The target is FAD:protein FMN transferase from Gammaproteobacteria.

Target sequence: MQGNNLIKDIPDLYVDLSSIAKGFGVDVVADYFEQLGVADYLVEVGGEIRLKGKNVEGVPWRIAIEKPTEDGSRAIQEVIEPGNMAVATSGDYRNYFEQDGVRYSHLINPKTGKPIANHVVSVTVLNPSCMTADALATAFSVMGEEKAIALANKEKLAVLLIVKTEQGFKEYPSDVFVPYMKQK

Starting minibinder sequence: RAVAEIRGDEVIFTLYDDDDDDDEPIGVVRLRVDPRNPNRERFRDPEYAGELADRIAELFRLV

Predicted structure:
């Protein structure tokens, strides 16, 4: 929302808007059930989730946050109870190339016209709106973990970034996200 | 399109992409039917659940 410079005639911007269409669709379906008076639901499309209330067992919904592995498989990193929230994830751990030992994503930095050269492999965002969470997850994935966490803490946004390092995958949660990681 | 399944106190809608040849689900909607609210008993009606599935599919495709 605050990236007005990203609205200009850039093909990457169009792709980014298409990627948040799932979050908007999730919100539309969830809002429809709100209008019908449904108090307990989970809506998931393409990995974008919005949920409210309790599951059939009478307990809050639980969401598994997956971690990438070196062979491209997925494992459970965290299990959280978001409450009445949307959960959006952006991940690019399978769609990149290497050049001169540097790993590049297929995403293009709109300011430089060059591929994004960072090690962020996934971003998870919690937000009451799935469209907003979806948009934020995409934006944070291109910023890199240092800038993303600084902004998320300034704006009090719940964000978790997973970064590939030489020592493996490392988690970077924002201050607001930390309590969700300790729920059991 | 969407397919409804009724499992006791839960109704599950599985979403599919009409253009997807491998017929893998693209999403799911899960509703908990509150047994204390009799106005929600109609969610257990297979005909009504089917109508909801059609509406969900239409809502998502309009986005």
């Amino acid at each position: 929302m605050q990236g007005n410079n990203l609205i200009k005639d850039i093909p990457d911007l169009y792709v980014d808007l298409s990627s948040i269409a799932k979050g908007f669709g999730v919100d539309v379906v969830a809002d429809y059930f709100e209008q019908l008076g449904v108090a307990d639901y989970l809506v998931e499309v393409g990995g974008e989730i919005r949920l409210k209330g309790k599951n059939v067992e009478g307990v809050p919904w639980r969401i598994a946050i997956e971690k990438p592995t070196e062979d491209g498989s997925r494992a459970i990193q965290e299990v959280i109870e978001p409450g009445n929230m949307a959960v959006a994830t952006s991940g690019d751990y399978r769609n990149y190339f290497e050049q001169d030992g540097v790993r590049y994503s297929h995403l293009i930095n709109p300011k430089t016209g060059k591929p994004i050269a960072n090690h962020v492999v996934s971003v998870t965002v919690l937000n009451p709106s799935c469209m907003t969470a979806d948009a934020l997850a995409t934006a944070f994935s291109v910023m890199g973990e240092e800038k993303a966490i600084a902004l998320a803490n300034k704006e009090k946004l719940a964000v978790l970034l997973i970064v590939k390092t030489e020592q493996g995958f490392k988690e970077y949660p924002s201050d607001v996200f930390v309590p969700y990681m300790k729920q059991k | 399109r969407a397919v409804a399944e009724i499992r006791g106190d839960e109704v599950i809608f599985t979403l599919y992409d009409d253009d997807d040849d491998d017929d893998e689900p693209i999403g799911v909607v899960r509703l908990r039917v509150d047994p204390r609210n009799p106005n929600r008993e109609r969610f257990r009606d297979p005909e009504y659940a089917g109508e909801l599935a059609d509406r969900i599919a239409e809502l998502f495709r309009l986005v």

All structures and binding outcomes here are a model's predictions, computed rather than measured.

The first variant made the swap P35A in a binder loop, where the proline had no lasting contact with the target. It ranked better and became the running best. The alanine made no lasting contact either, but binder F13 and L52 now lay against target F33. Removing the rigid proline may have let the binder settle differently.

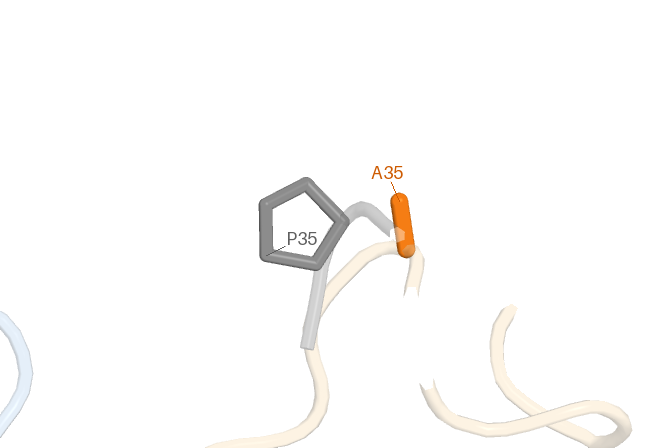
The binder's P35A swap, with the old side chain gray and the new one orange; target residues, blue in close-ups, are too distant to appear here. The close-ups each come from a single predicted structure, whose polar contacts are dashed; the discussion ignores those that don't recur across predictions.

Next came V28Y with F60L. Binder V28, in strand 3, shared a backbone hydrogen bond with target E44, while F60, in helix 2, touched target G25 and V45. The ranking hardly moved, and the pair was set aside. Y28 kept the bond, which needs no particular side chain, and L60 kept both contacts and added target V29.

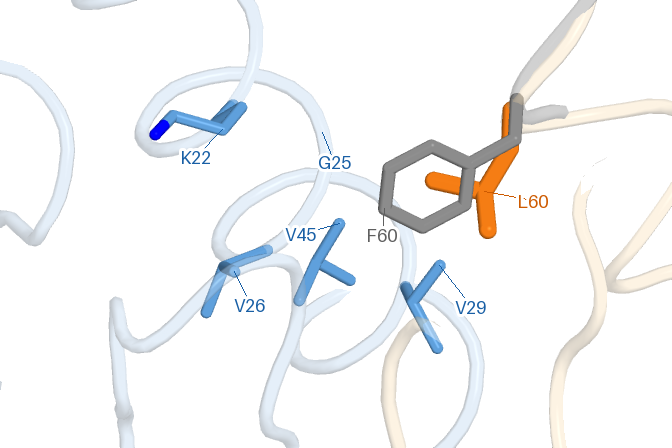
Binder F60L beside target G25, V29 and V45.

G27N and R55K replaced a strand 3 glycine that grazed target E44 and V45 and a helix 2 arginine that rested on target Y32. This variant ranked far worse, and the binder could not be placed with confidence. There may be no room for a side chain at position 27, though the lysine could share the blame.

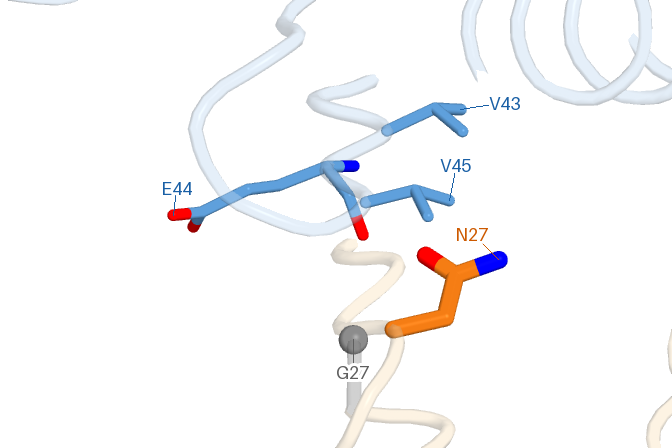
Binder G27N beside target V43, E44 and V45.

I26V shortened a strand 3 residue whose backbone was hydrogen-bonded to that of target G46. It ranked about the same and was not adopted. The bond remained, suggesting that isoleucine's extra methyl group contributed little.

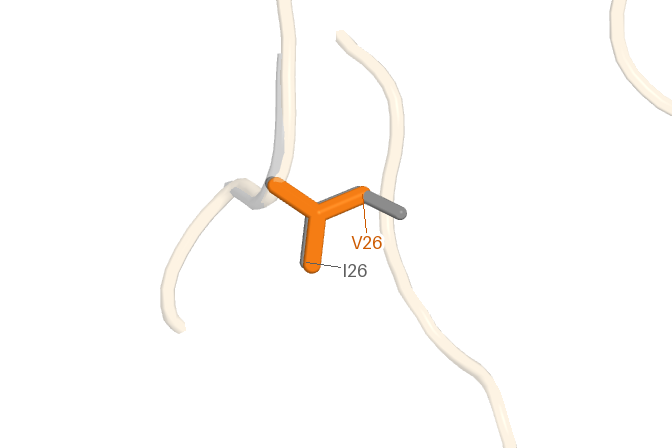
Binder I26V, with no target residue near enough to show.

In helix 2, L59Y replaced a leucine lying against target V28 and Y32. The variant ranked better and took over as the running best. The tyrosine touched both residues and target V29, while binder F60 gained target V26. A broad aromatic ring probably suits this face of the target helix, particularly beside Y32.

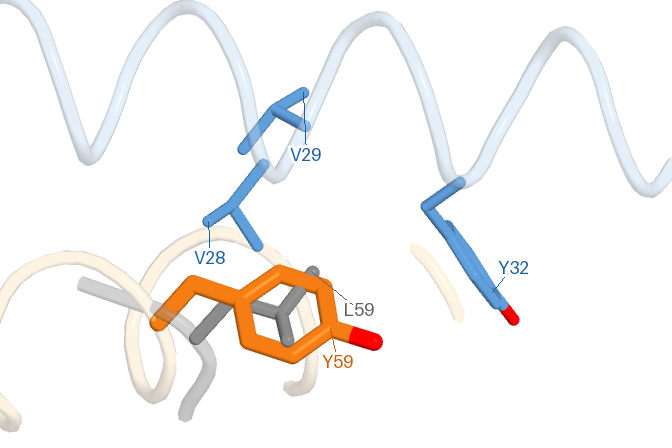
Binder L59Y beside target V28, V29 and Y32.

The next variant combined D20E, V29F and F60M. In the binder, loop residue D20 had no regular partner, V29 in strand 3 touched target F33 and V43, and F60 covered target G25, V26, V29 and V45. The combination ranked far worse. F29 added target V29 and V45, M60 held only G25 and V45, and binder L52 moved from target F33 to L36. Binder D34 also came near the like charge of target D40. The ring at 29 may have crowded the interface, but its effect was not isolated.

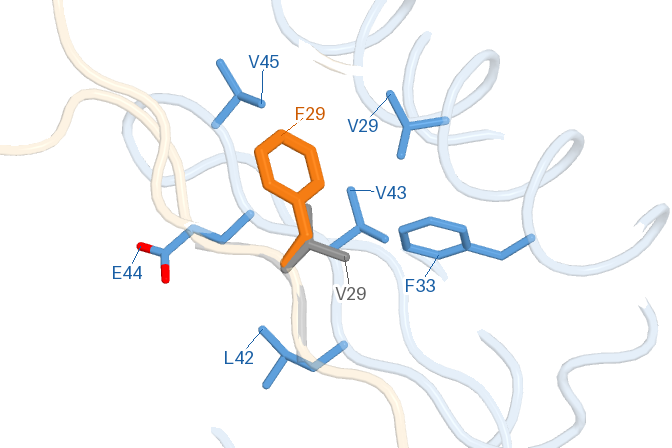
Binder V29F among target V29, F33, V43 and V45.

I26N returned to the isoleucine that paired through its backbone with target G46. It ranked worse. The bond survived, so the contacts do not explain the drop. Asparagine favors strands less than the beta-branched isoleucine and valine do, which may have mattered.

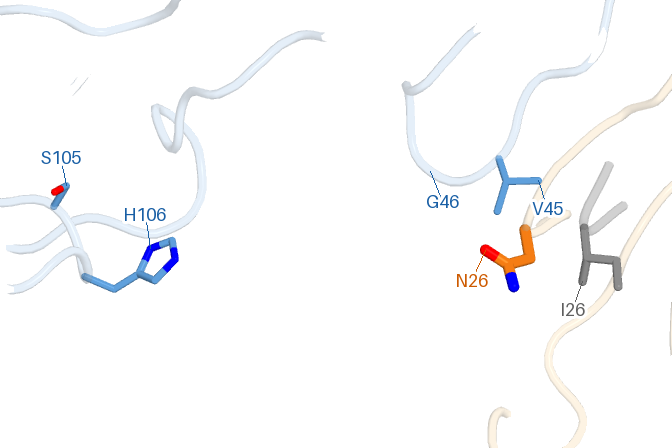
Binder I26N near target V45, G46, S105 and H106.

V33I enlarged a binder loop residue that had no consistent contact. The ranking was essentially unchanged, and the valine stayed. I33 reached target V38, and binder R36 formed a salt bridge with target D40, a reminder that added contacts need not improve a design.

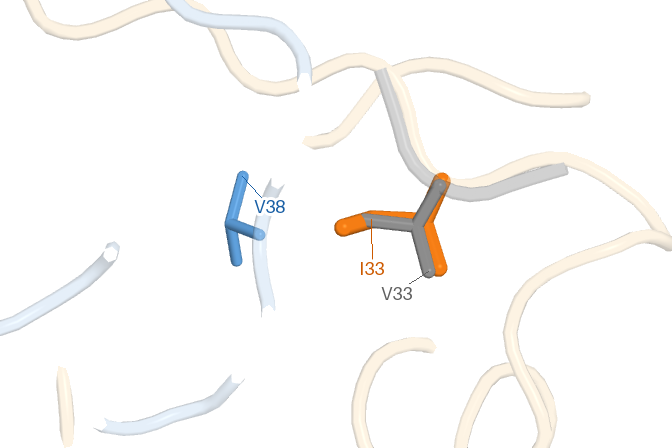
Binder V33I beside target V38.

N37H was then paired with F60L. The loop asparagine had hydrogen-bonded to the backbone of target G37, and F60 had touched target G25, V26, V29 and V45. Together they ranked better, and both were carried forward. H37 only brushed target G37 through D40, L60 kept all its predecessor's partners but V26, and binder R36 bridged to target D40. The earlier neutral result with F60L hints that the histidine helped, although neither swap was tested alone.

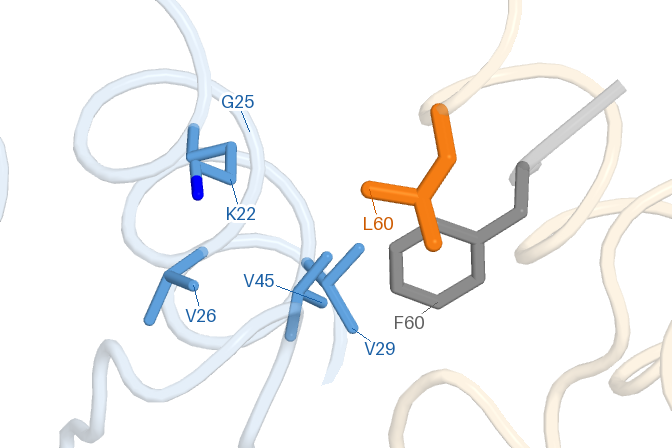
Binder F60L with target G25, V26, V29 and V45.

R30M and L31W changed neighbors in strand 3. R30 had bonded to the backbone of target L42 and leaned on W61, while L31 touched target F33 and V38. The variant ranked level with the running best, which stayed in place. M30 kept the arginine's contacts and added target F97 and Y104, while W31 held only F33. The binder shifted, its first two residues meeting target I10, P11 and L13 as helix 2 lost contacts with target G25 and F33. Gains and losses may have cancelled.

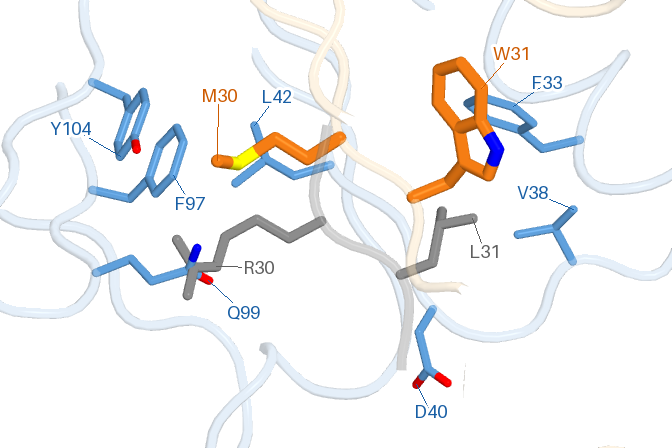
Binder R30M and L31W with target F33, V38, L42, F97 and Y104.

Another variant brought together I26N, V28R and F43H. Binder I26 and V28 had paired with the backbone at target G46 and E44, and F43, in helix 1, had covered target L36 and V38. It ranked far worse, and no reliable binding arrangement emerged. I26N had already hurt alone, and a more polar ring against two hydrophobic residues may have added to the cost, as may the arginine.

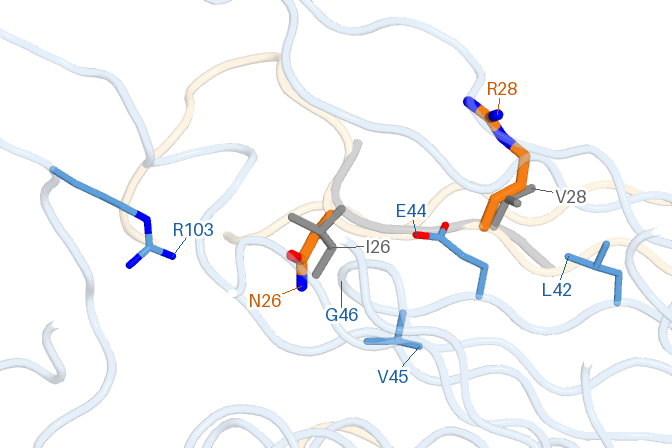
Binder V28R and I26N near target L42, E44, G46 and R103.

L31Y and L60V replaced two leucines, the first touching target F33 and V38, the second target G25, V29 and V45. The result was a far worse ranking. Y31 added target Y41, but V60 reached only V45, and binder F43 and L52 lost target L36 and F33, respectively. Valine may be too short to span its patch, and the tyrosine may have displaced its neighbors.

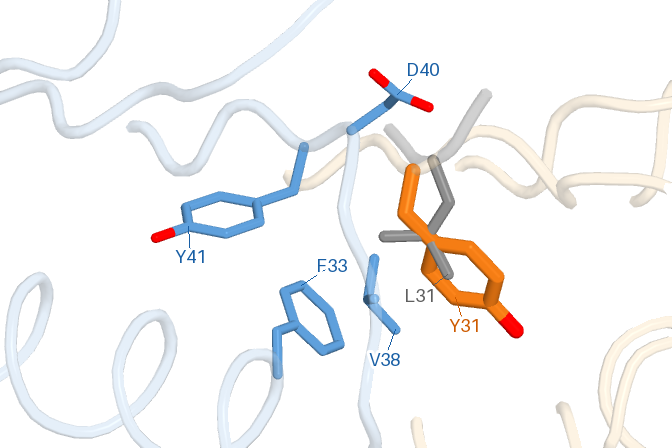
Binder L31Y beside target F33, V38 and Y41.

L31V came with R32Y, also in strand 3. L31 sat against target F33 and V38. R32 touched target D40, N55 and V56, with a salt bridge to D40 and hydrogen bonds to the backbones of D40 and N55. This pair ranked worse. V31 kept both partners, while Y32 kept the D40 backbone bond but lost the salt bridge and all contact with N55. Losing those polar interactions is a plausible cause, though the smaller valine may have contributed.

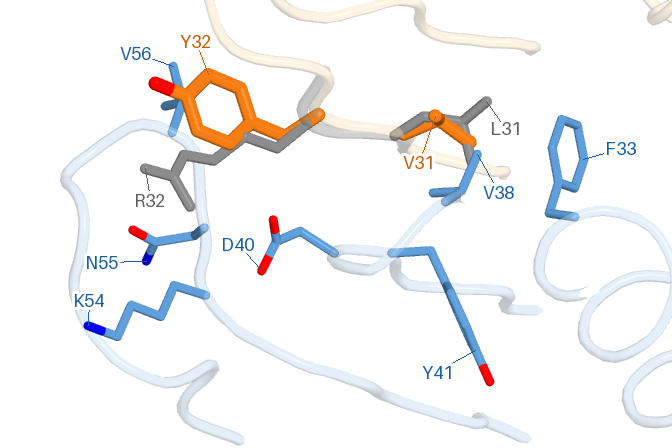
Binder R32Y and L31V with target F33, V38, D40, N55 and V56.

D19A, I26V and L52V followed. D19 lay in a loop without a stable contact, I26 paired with target G46, and L52, in helix 2, touched target Y32 and F33. The variant ranked better, so all three swaps entered the running best. The new residues had the same partners as the old, while binder R36 lost its salt bridge and F43 lost target L36. The contacts leave the gain unexplained. Since I26V alone had been neutral, the other swaps or the combination seem likelier sources.

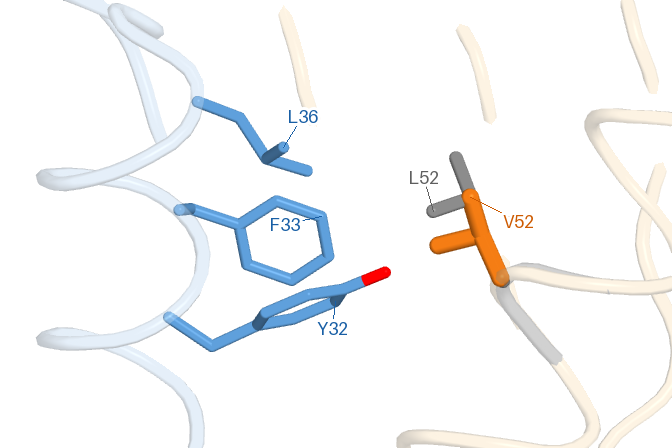
Binder L52V beside target Y32, F33 and L36.

The next variant carried D22S, A49V and Y59L. Neither D22, in a loop, nor A49, in helix 2, steadily touched the target, whereas Y59 lay on target V28 and Y32. It ranked worse. L59 touched both and target V29 too, and the other new residues stayed clear. This fits the idea that the aromatic ring mattered more than the number of neighbors.

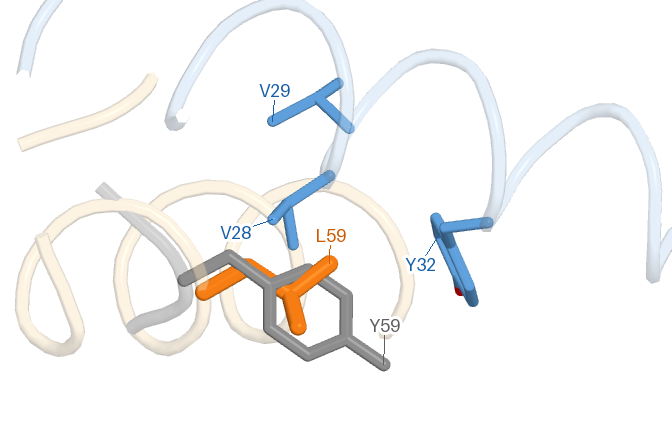
Binder Y59L beside target V28, V29 and Y32.

Y59L was also tried with E51Q, again removing the ring from target V28 and Y32 while changing a helix 2 glutamate with no regular partner. This time the variant ranked far worse. L59 retained both contacts, Q51 gained none, and binder H37 drew away from target G37. Losing the tyrosine probably contributed, but the contacts do not account for the steeper fall.

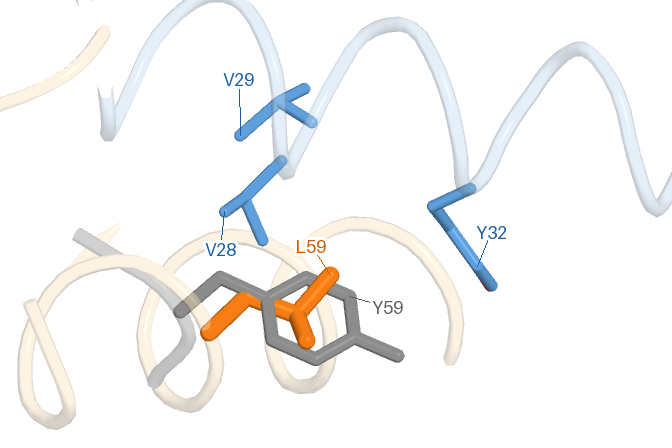
Target V28, V29 and Y32 around the binder's Y59L swap.

R36D reversed the charge of a binder loop residue that by then had no lasting contact. The ranking held about steady, and the swap was not kept. D36 found no partner, while binder F43 regained target L36 and H37 lost target V38. The arginine's intermittent salt bridge was probably dispensable.

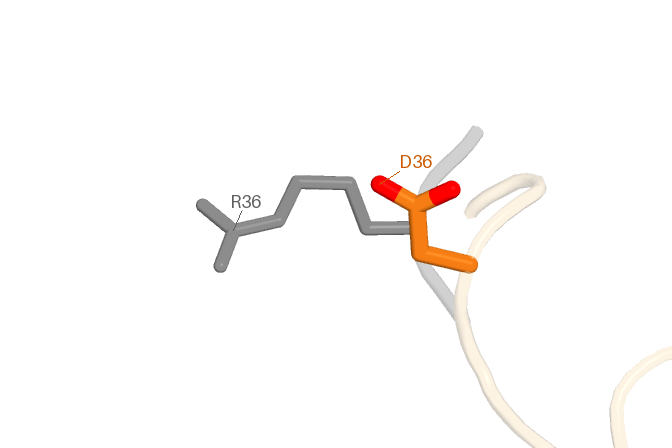
Binder R36D, with no target residue close enough to appear.

The best design overall carried D19A, I26V, P35A, N37H, L52V, L59Y and F60L. It ranked far better than the start, and its interface was predicted with confidence.

Final sequence: RAVAEIRGDEVIFTLYDDADDDDEPVGVVRLRVDARHPNRERFRDPEYAGEVADRIAEYLRLV

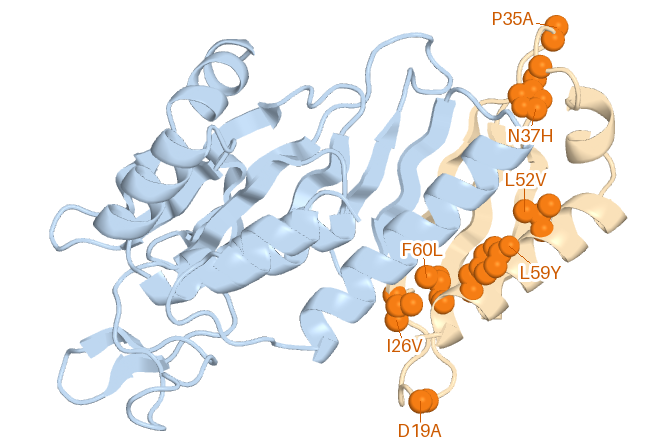
The final complex, with the target pale blue, the binder pale orange and side chains that differ from the start as orange spheres.

Against this target, the predictions favor a binder strand whose positions 26, 28, 30 and 32 pair with the backbone at target G46, E44, L42 and D40. Along it, they favor valine or isoleucine at 26 and, judging from combined swaps, glycine at 27, modest aliphatic side chains at 29 and 31 against target F33, and arginine at 32 beside target D40. Nearby, the best design placed binder F43 against target V38 and hydrogen-bonded H37 to the backbone of target G37 and V38.

In helix 2, the predictions favor a hydrophobic face: V52 and I56 against target F33, tyrosine at 59 against target V28 and Y32, and a side chain at 60, such as leucine, long enough to span target G25, V29 and V45. Away from direct contact, alanine is preferred to proline at binder position 35. The predictions argue against asparagine at 26 and a return to leucine at 59. More tentatively, because these swaps never came alone, they argue against added bulk at 27 or 29, loss of the arginine at 32, a polar residue at 43 and a short side chain at 60.